# Side-chain changes in a minibinder against a Streptomyces glycan-binding domain

The surface covered by the binder, on a NADase-type glycan-binding domain-containing protein from Streptomyces, consists mostly of β-strands with some flanking loops. An 88-residue minibinder meets it with helices, loops and one short strand. All structures and binding changes described here are computational predictions, not experimental observations.

Target sequence: MTYTFGTPFRLVDLIITNGASVSPEEYTREARALRMDLEVTSADGTVHRSTLTLADKPGAQPFPTGISEVTTVRLTLHSVTGLAAGRHVALAEVEFFQRT

Starting binder: QTFLEAFFRIRARHGPDVVPVFGLSLLLPDALSEGEKGREFLRQLQRDPRARALFERWRSLPFRERARVFREELGPRLERIWEEVLRR

Predicted complex (target, then binder):
């Protein structure tokens, strides 16, 4: 997933909700992310890379950051769990937080 | 932890100058209706015509204006609703 922003901003936090559902019963029916690569590009072209470790549980998980002048954010799957035939990797939500 | 709990915890941690970039989760009824507190938050938002009008205006704004309006107007109003939900 790649997010491009029209105006540079300071990225201070993000929320990721793992899986397809917050329901415990439905959560295990799809594959879930365990680690994701976070790539953040600043306006000067600097790229900040890190790996996010997600808990294998339903519900929102915050990840503090602190990167100035962000223009692009890229989230990619690094590793998953629960993958099987007919299943897809699911993330219920992603939200970024900026300091204004 | 529900989305709303995480959302308002982040705002409490960083202060009112920190706002969502997309606010996409605020548009998704499933995220808002998560748990008893989420359902009550949604009910109170739906019964507040000023909050609803502000939310609809905010969602239609360009990127820079959305950040400013959230910081100055929408965020504080949503926090008041959340605080009322927590008092129950």
């Amino acid at each position: 997933m790649t997010y491009t922003f029209g105006t540079p901003f300071r990225l201070v936090d993000l929320i990721i909700t793992n899986g397809a559902s917050v329901s415990p019963e439905e959560y295990t029916r799809e594959a879930r992310a365990l680690r994701m690569d976070l790539e953040v590009t600043s306006a000067d072209g600097t790229v900040h890379r890190s790996t996010l470790t997600l808990a294998d549980k339903p519900g929102a998980q915050p990840f503090p950051t602190g990167i100035s002048e962000v223009t692009t954010v890229r989230l990619t799957l690094h590793s998953v769990t629960g993958l099987a035939a007919g299943r897809h990797v699911a993330l219920a939500e992603v939200e970024f937080f900026q300091r204004t | 932890q529900t989305f709303l709990e995480a959302f308002f915890r982040i705002r409490a941690r960083h202060g009112p100058d920190v706002v969502p970039v997309f606010g996409l989760s605020l548009l998704l009824p499933d995220a808002l209706s998560e748990g008893e507190k989420g359902r009550e938050f949604l009910r109170q938002l739906q019964r507040d015509p000023r909050a609803r009008a502000l939310f609809e205006r905010w969602r239609s704004l360009p990127f820079r204006e959305r950040a400013r309006v959230f910081r100055e107007e929408l965020g504080p109003r949503l926090e008041r609703i959340w605080e009322e939900v927590l008092r129950r």

Each mutant is made from the current lead, initially the starting binder, and compared with it. Residues belong to the binder unless assigned to the target.

1. F7P, I10R and F63Y replace three hydrophobic contacts: F7 with target F97, I10 with target D13, I15 and F97, and F63 with target F5, T7 and F9. The mutant is a far poorer predicted binder and cannot be placed reliably. Proline may disrupt the first helix, while arginine brings charge to a largely nonpolar patch.

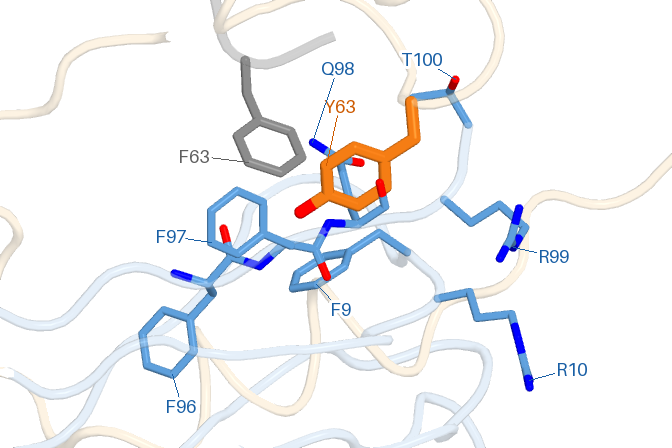
F63Y, laid onto the earlier pose near target F9, F96 and Q98, with the old side chain gray, the new orange and target residues blue. Throughout, dashed lines are the polar contacts of just the one model drawn; the text goes by what most predictions agree on, which may be fewer bonds.

2. R13E, G23L and R71N alter a salt bridge to target D13, a backbone hydrogen bond to target E95, and a hydrogen bond to target T100, respectively. Together they are predicted to weaken binding greatly. L23 keeps the backbone bond, but N71 only grazes target T100, and E13 loses contact, plausibly repelled by the aspartate.

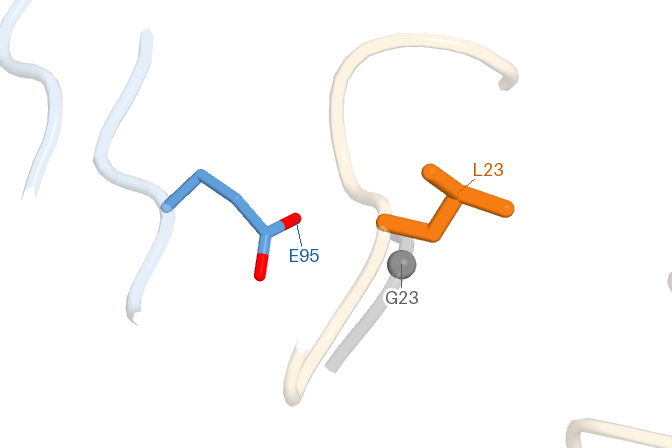
G23L beside target E95.

3. F3 lies against target I15, E93 and E95, S25 hydrogen-bonds to target E93, and F63 covers target F5, T7 and F9. With F3Y, S25P and F63Q, the mutant scores level with the current lead, which stays. Y3 touches target I15 and A60, P25 meets both glutamates, and Q63 bonds to the backbone of target G6 and T7. Gains and losses may cancel.

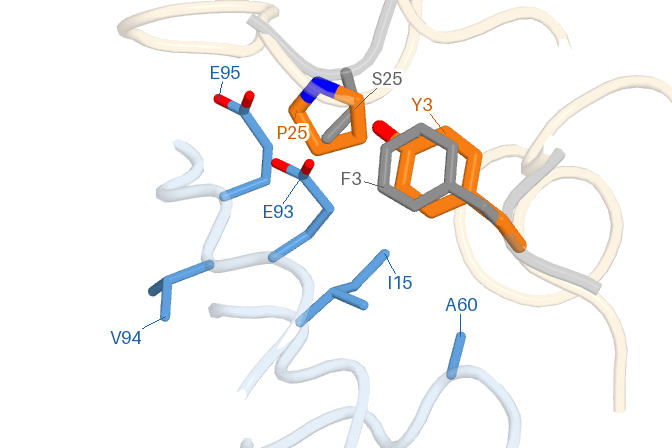
F3Y and S25P near target I15, A60, E93 and E95.

4. F3Y and I10R, both at contacts with target I15, accompany H14L and F22S. H14 touches target V12 and bonds to target D13; F22 nestles against target Y3, F5 and F96. This mutant scores below the current lead. R10 gains a salt bridge to target D13, which apparently cannot repay the loss of the histidine's bond and of nonpolar packing at positions 10 and 22.

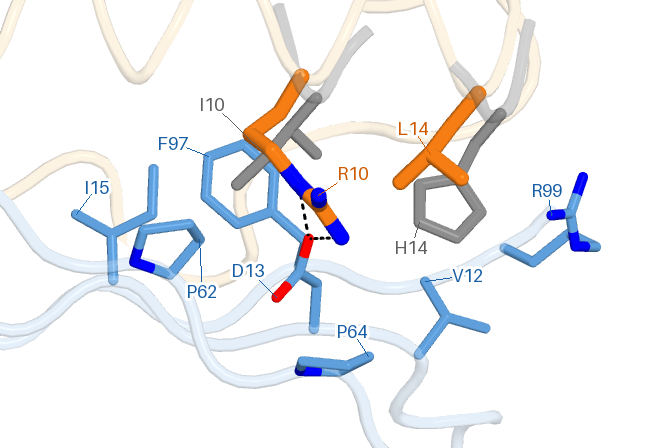
I10R and H14L near target V12, D13, I15 and P62.

5. Q1F and D17T change residues whose backbones bond to target A60 and T100, respectively, while A31E replaces a marginal contact with target E93. Predicted binding is essentially unchanged, and the current lead stays. F1 adds packing against target P62 and T17 bonds to target R99. The backbone-to-backbone bonds survive, which may explain the tolerance.

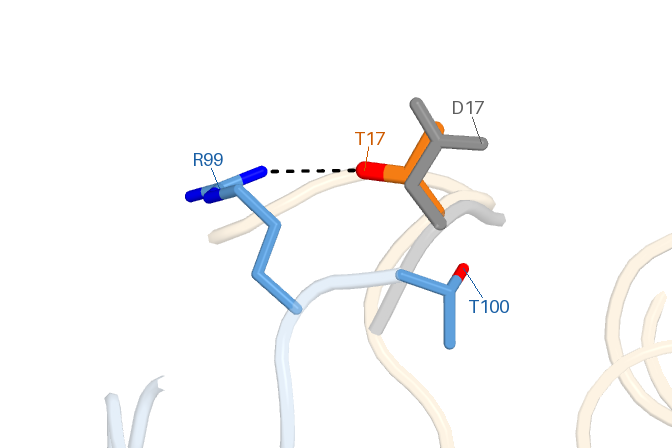
D17T beside target R99 and T100.

6. R13E removes the salt bridge to target D13, while V19I and P20V alter the strand, where V19 pairs with target Q98 and P20 rests on target E95. The result is a much poorer predicted binder, with no dependable placement. Charge repulsion is again a candidate, though the strand mutations may contribute.

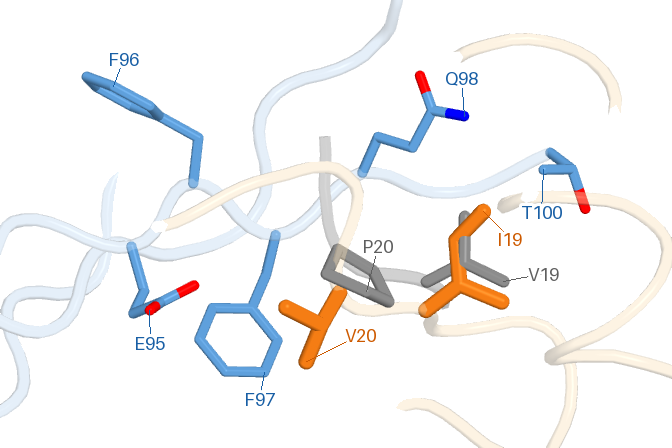
V19I and P20V alongside target E95, F97 and Q98.

7. F3Y and F63Q return with A6E. The old F3 and A6 both touch target I15, and F63 covers the target's F5–F9 stretch. The combination is predicted to strengthen binding and becomes the current lead. Y3 hydrogen-bonds to target E95, E6 reaches target A60 and P62, and Q63 bonds to the backbone of target G6 and T7, although V21 and G23 lose backbone bonds to target E95. Comparison with mutant 3 suggests that adding A6E, retaining S25, or both make the difference.

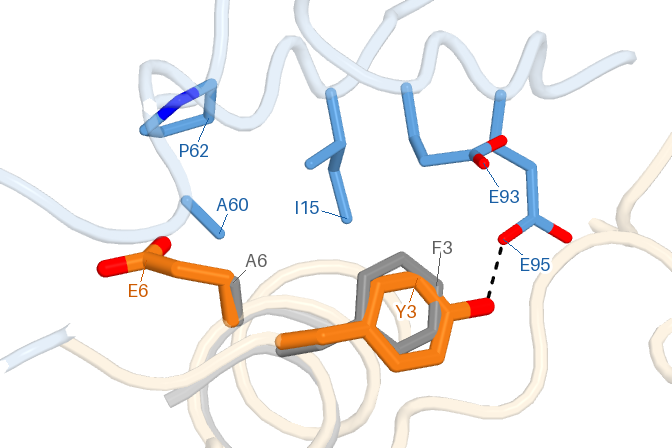
F3Y and A6E near target I15, A60, P62 and E95.

8. I10L, V19L and V21I are conservative exchanges. I10 touches target D13, I15 and F97, V19 touches target Q98 and T100, and V21 sits among target F5, F9, F96 and Q98. The mutant is a poorer predicted binder. I21 preserves its contacts, but L10 loses target I15, L19 loses target T100, and R13's salt bridge disappears. Shape seems to matter alongside hydrophobicity.

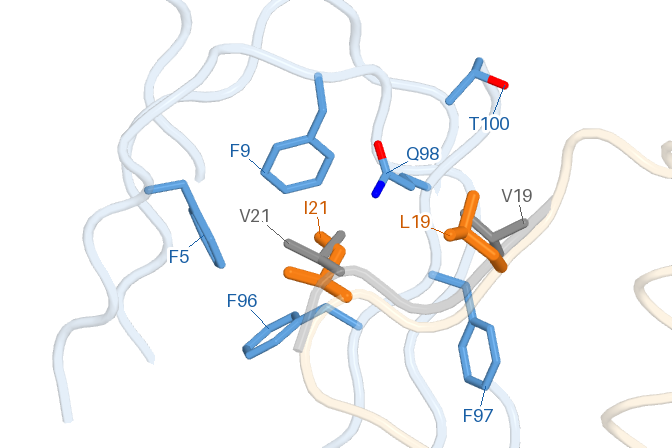
V21I and V19L near target F5, F9, F96 and Q98.

9. E6A, P20I, V21R and R71M affect, in order, contacts with target A60 and P62, target E95 and F97, the aromatic cluster around target F96, and target T100. The mutant scores far below the current lead, and its position is uncertain. Forcing arginine into the aromatic cluster is one likely cost.

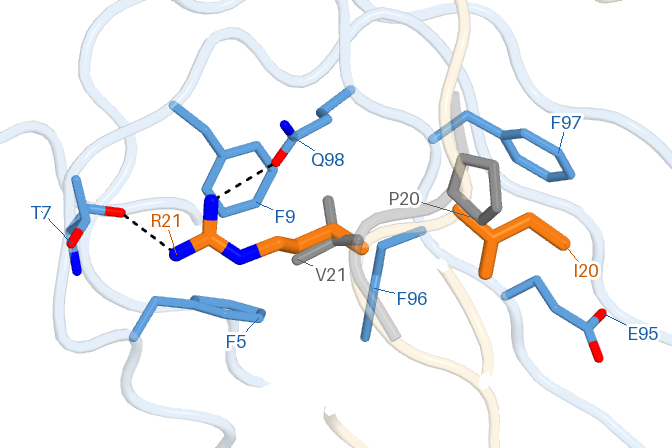
V21R and P20I near target F5, F9, F96 and F97.

10. P20 lies on target E95 and F97, L27 brushes target E95, and Q63 bonds to the target's G6–T7 backbone. P20N, L27F and Q63V are predicted to weaken binding sharply, leaving no trustworthy complex. Asparagine lacks proline's rigidity and valine cannot form glutamine's side-chain bonds; either could matter.

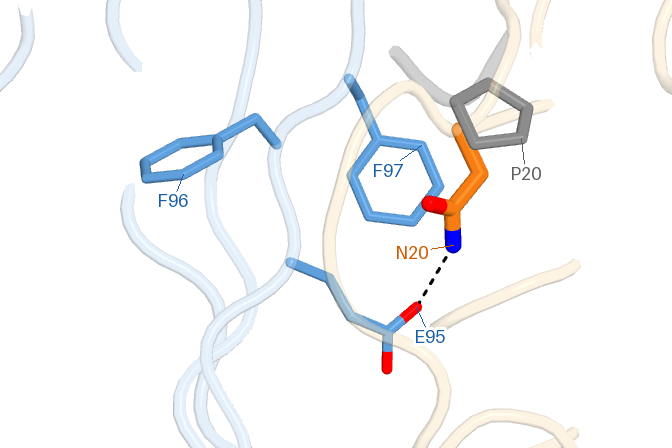
P20N beside target E95, F96 and F97.

11. Y3K, I10R, L24K and L27K introduce four positive charges. Y3 and I10 both cover target I15, L27 brushes target E95, and L24 has no persistent partner. A far poorer predicted binder results, without a reliable pose. Despite nearby target acids, charge is probably a poor substitute for these hydrophobic side chains.

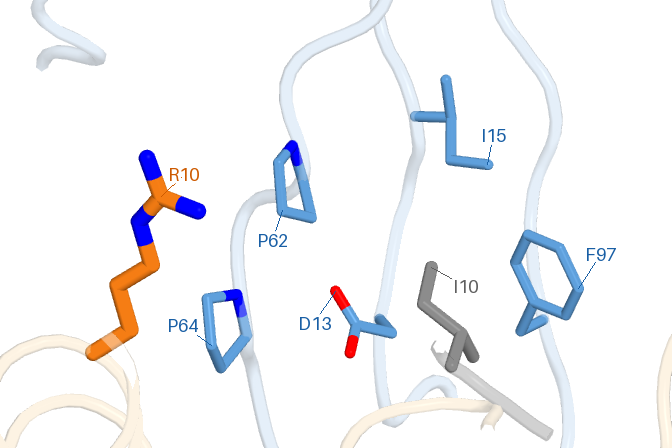
I10R, laid onto the earlier pose near target D13, I15 and F97.

12. L26E, L27F and R64L change faint contacts with target E93, E95 and T7, respectively, and R71Q changes a hydrogen-bond partner of target T100. The mutant scores below the current lead. Q71 keeps that bond, F27 packs against target E93 and L64 against target T7. However, E26 makes no contact, and Y3 and P20 lose packing with target E95, perhaps outweighing the additions.

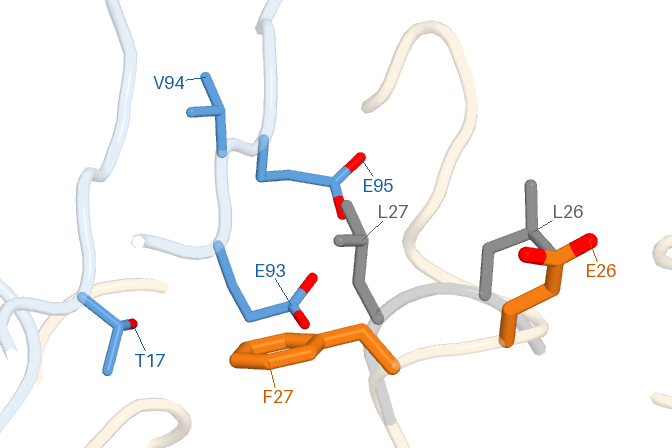
L27F and L26E near target E93, V94 and E95.

13. Q1E, H14L, F22P and S33A involve a backbone bond to target A60, a hydrogen bond to target D13, packing against target Y3, F5 and F96, and a light touch on target V22. They are predicted to weaken binding. E1 retains the backbone bond, but L14 keeps only target V12, and P22 and A33 lose contact. The vacated aromatic site and missing histidine bond are plausible causes.

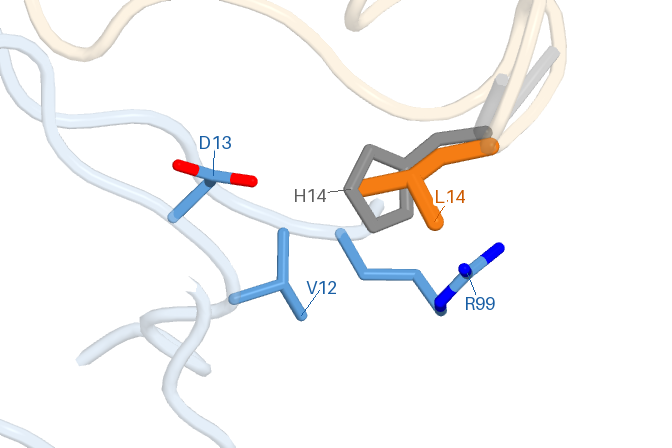
H14L near target V12, D13 and R99.

14. F22Y, L26N and Q63W replace the ring against target Y3, F5 and F96, a slight contact with target E93, and the bonds to the target's G6–T7 backbone. The mutant is a poorer predicted binder. Y22 merely grazes target F5, N26 has no partner, and W63 touches target T7 without bonding. Even an added hydroxyl may disturb the fit at position 22.

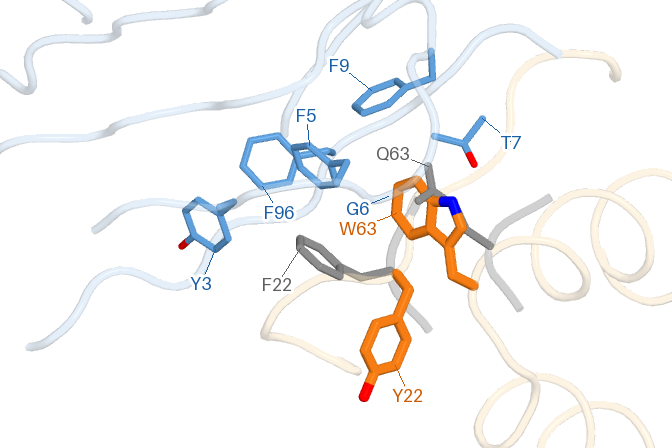
F22Y and Q63W near target Y3, F5, T7 and F96.

15. E6D shortens the residue on target A60 and P62, Q63E charges the one bonded to target G6 and T7, and A67G removes a methyl near target Q98 and T100. The mutant scores far below the current lead. D6 retains only target P62, E63 and G67 lose contact, and Q1 loses its bond to target A60. Unlike glutamine, glutamate cannot donate side-chain hydrogen bonds, which may explain its detachment.

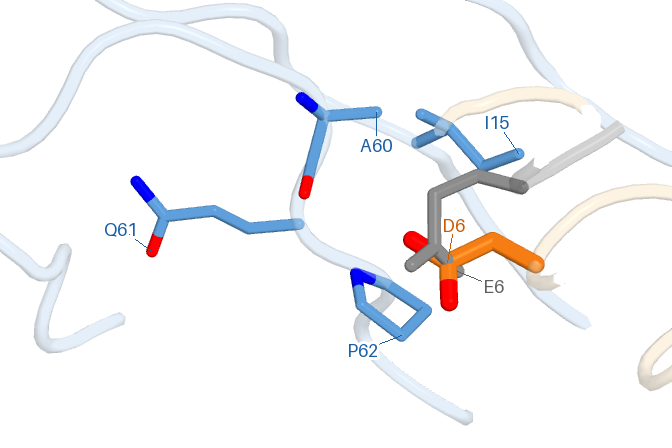
E6D near target I15, A60 and P62.

16. E6D recurs with F22V, L24I and Q63A. E6 reaches target A60 and P62, F22 meets the aromatic cluster, L24 is unengaged, and Q63 bonds to the target's G6–T7 loop. These mutations are predicted to weaken binding severely. D6 touches target I15 and P62, V22 and I24 make only glancing contacts, and A63 makes none. Shortening three interface residues probably sacrifices too much.

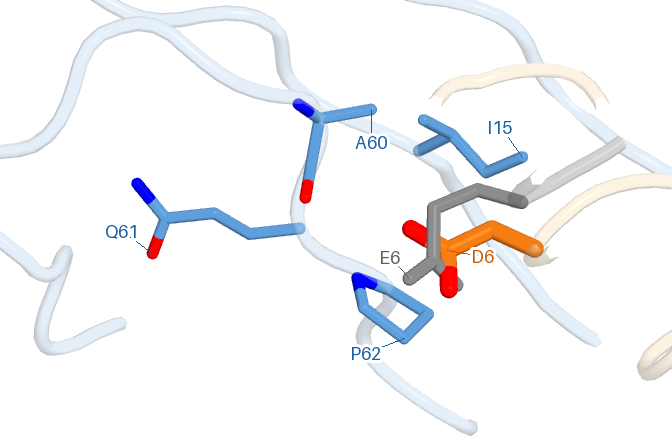
E6D beside target I15, A60 and P62.

17. L26I, D30F, F55R and L86R change residues largely outside the interface; only L26 brushes the target, at E93. The mutant is a better predicted binder and becomes the current lead. F30 now packs against target T17 and E93, and V21 and G23 regain backbone bonds to target E95. I26 remains marginal, and R55 and R86 are unengaged. Replacing an acid near target E93 with a ring plausibly helps, though its effect is not isolated.

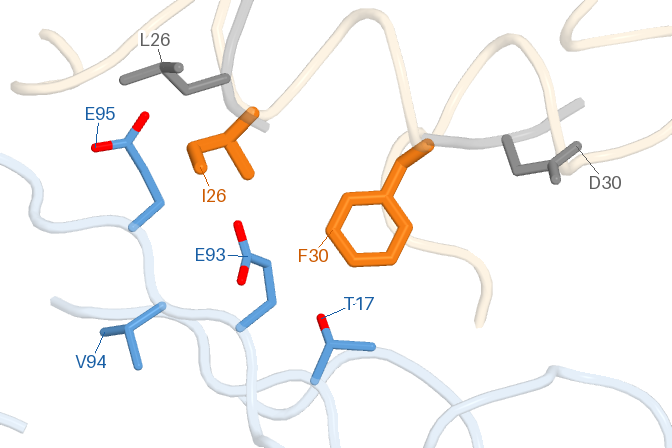
L26I and D30F near target T17, E93 and E95.

18. F7Q, F22L and A67H replace the ring on target F97, the ring against target Y3, E95 and F96, and an alanine grazing target Q98 and T100. The mutant scores far below the current lead and has no credible placement. Losing two aromatic anchors together is a likely reason.

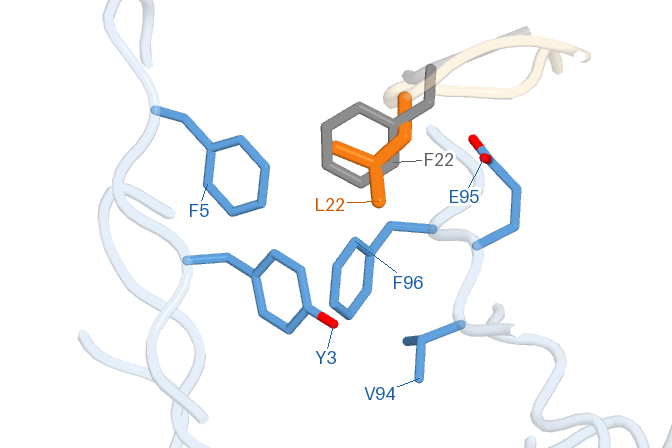
F22L near target Y3, F5, E95 and F96.

19. I10V, D17Y, V19S and F22R alter contacts with target I15 and P62, target T100, target Q98 and T100, and target Y3 and F96, respectively. They are predicted to weaken binding greatly. R22 adds a salt bridge to target E93 and S19 bonds to target Q98. Yet V10 loses target P62, S19 loses its packing, and Y17, Q1 and Q63 each lose a hydrogen bond. The new polar contacts apparently cannot compensate.

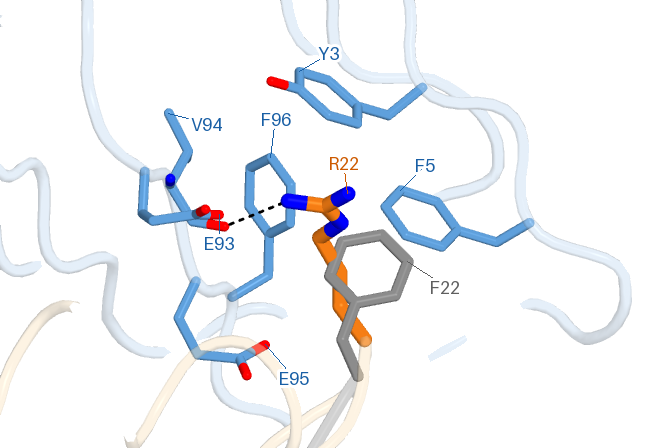
F22R near target Y3, E93, V94 and F96.

The best design overall is mutant 17, which carries F3Y, A6E, L26I, D30F, F55R, F63Q and L86R. It is a far better predicted binder than the start, with a confidently modelled interface.

Final binder: QTYLEEFFRIRARHGPDVVPVFGLSILLPFALSEGEKGREFLRQLQRDPRARALRERWRSLPQRERARVFREELGPRLERIWEEVRRR

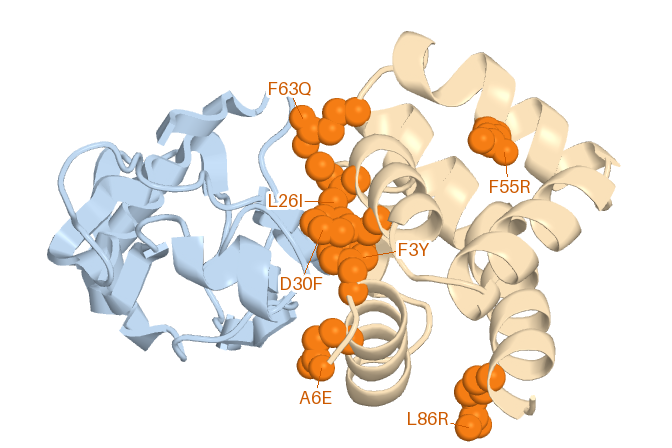
The final complex, with the target pale blue, the binder pale orange and side chains differing from the start as orange spheres.

The predictions favor a binder whose V18–V19–P20–V21 segment follows the target's F96–R99 strand, with backbone bonds from V19 and V21. Around it, they favor closely fitted hydrophobic side chains: F7 and I10 on target F97, V21 among target F5, F9 and F96, and F22 against target Y3 and F96. R13 and H14 supply polar partners for target D13. At the margins, the favored set includes Y3 on target I15, a long E6 reaching target A60 and P62, F30 over target T17 and E93, and a hydrogen-bond donor, Q63, at the target's G6–T7 backbone.

Because the mutations come in groups, individual preferences remain inferences. The predictions argue against an acid at position 13, arginine at 10 or 21, shortening E6, and replacing P20 or F22, even where the replacement gains a salt bridge.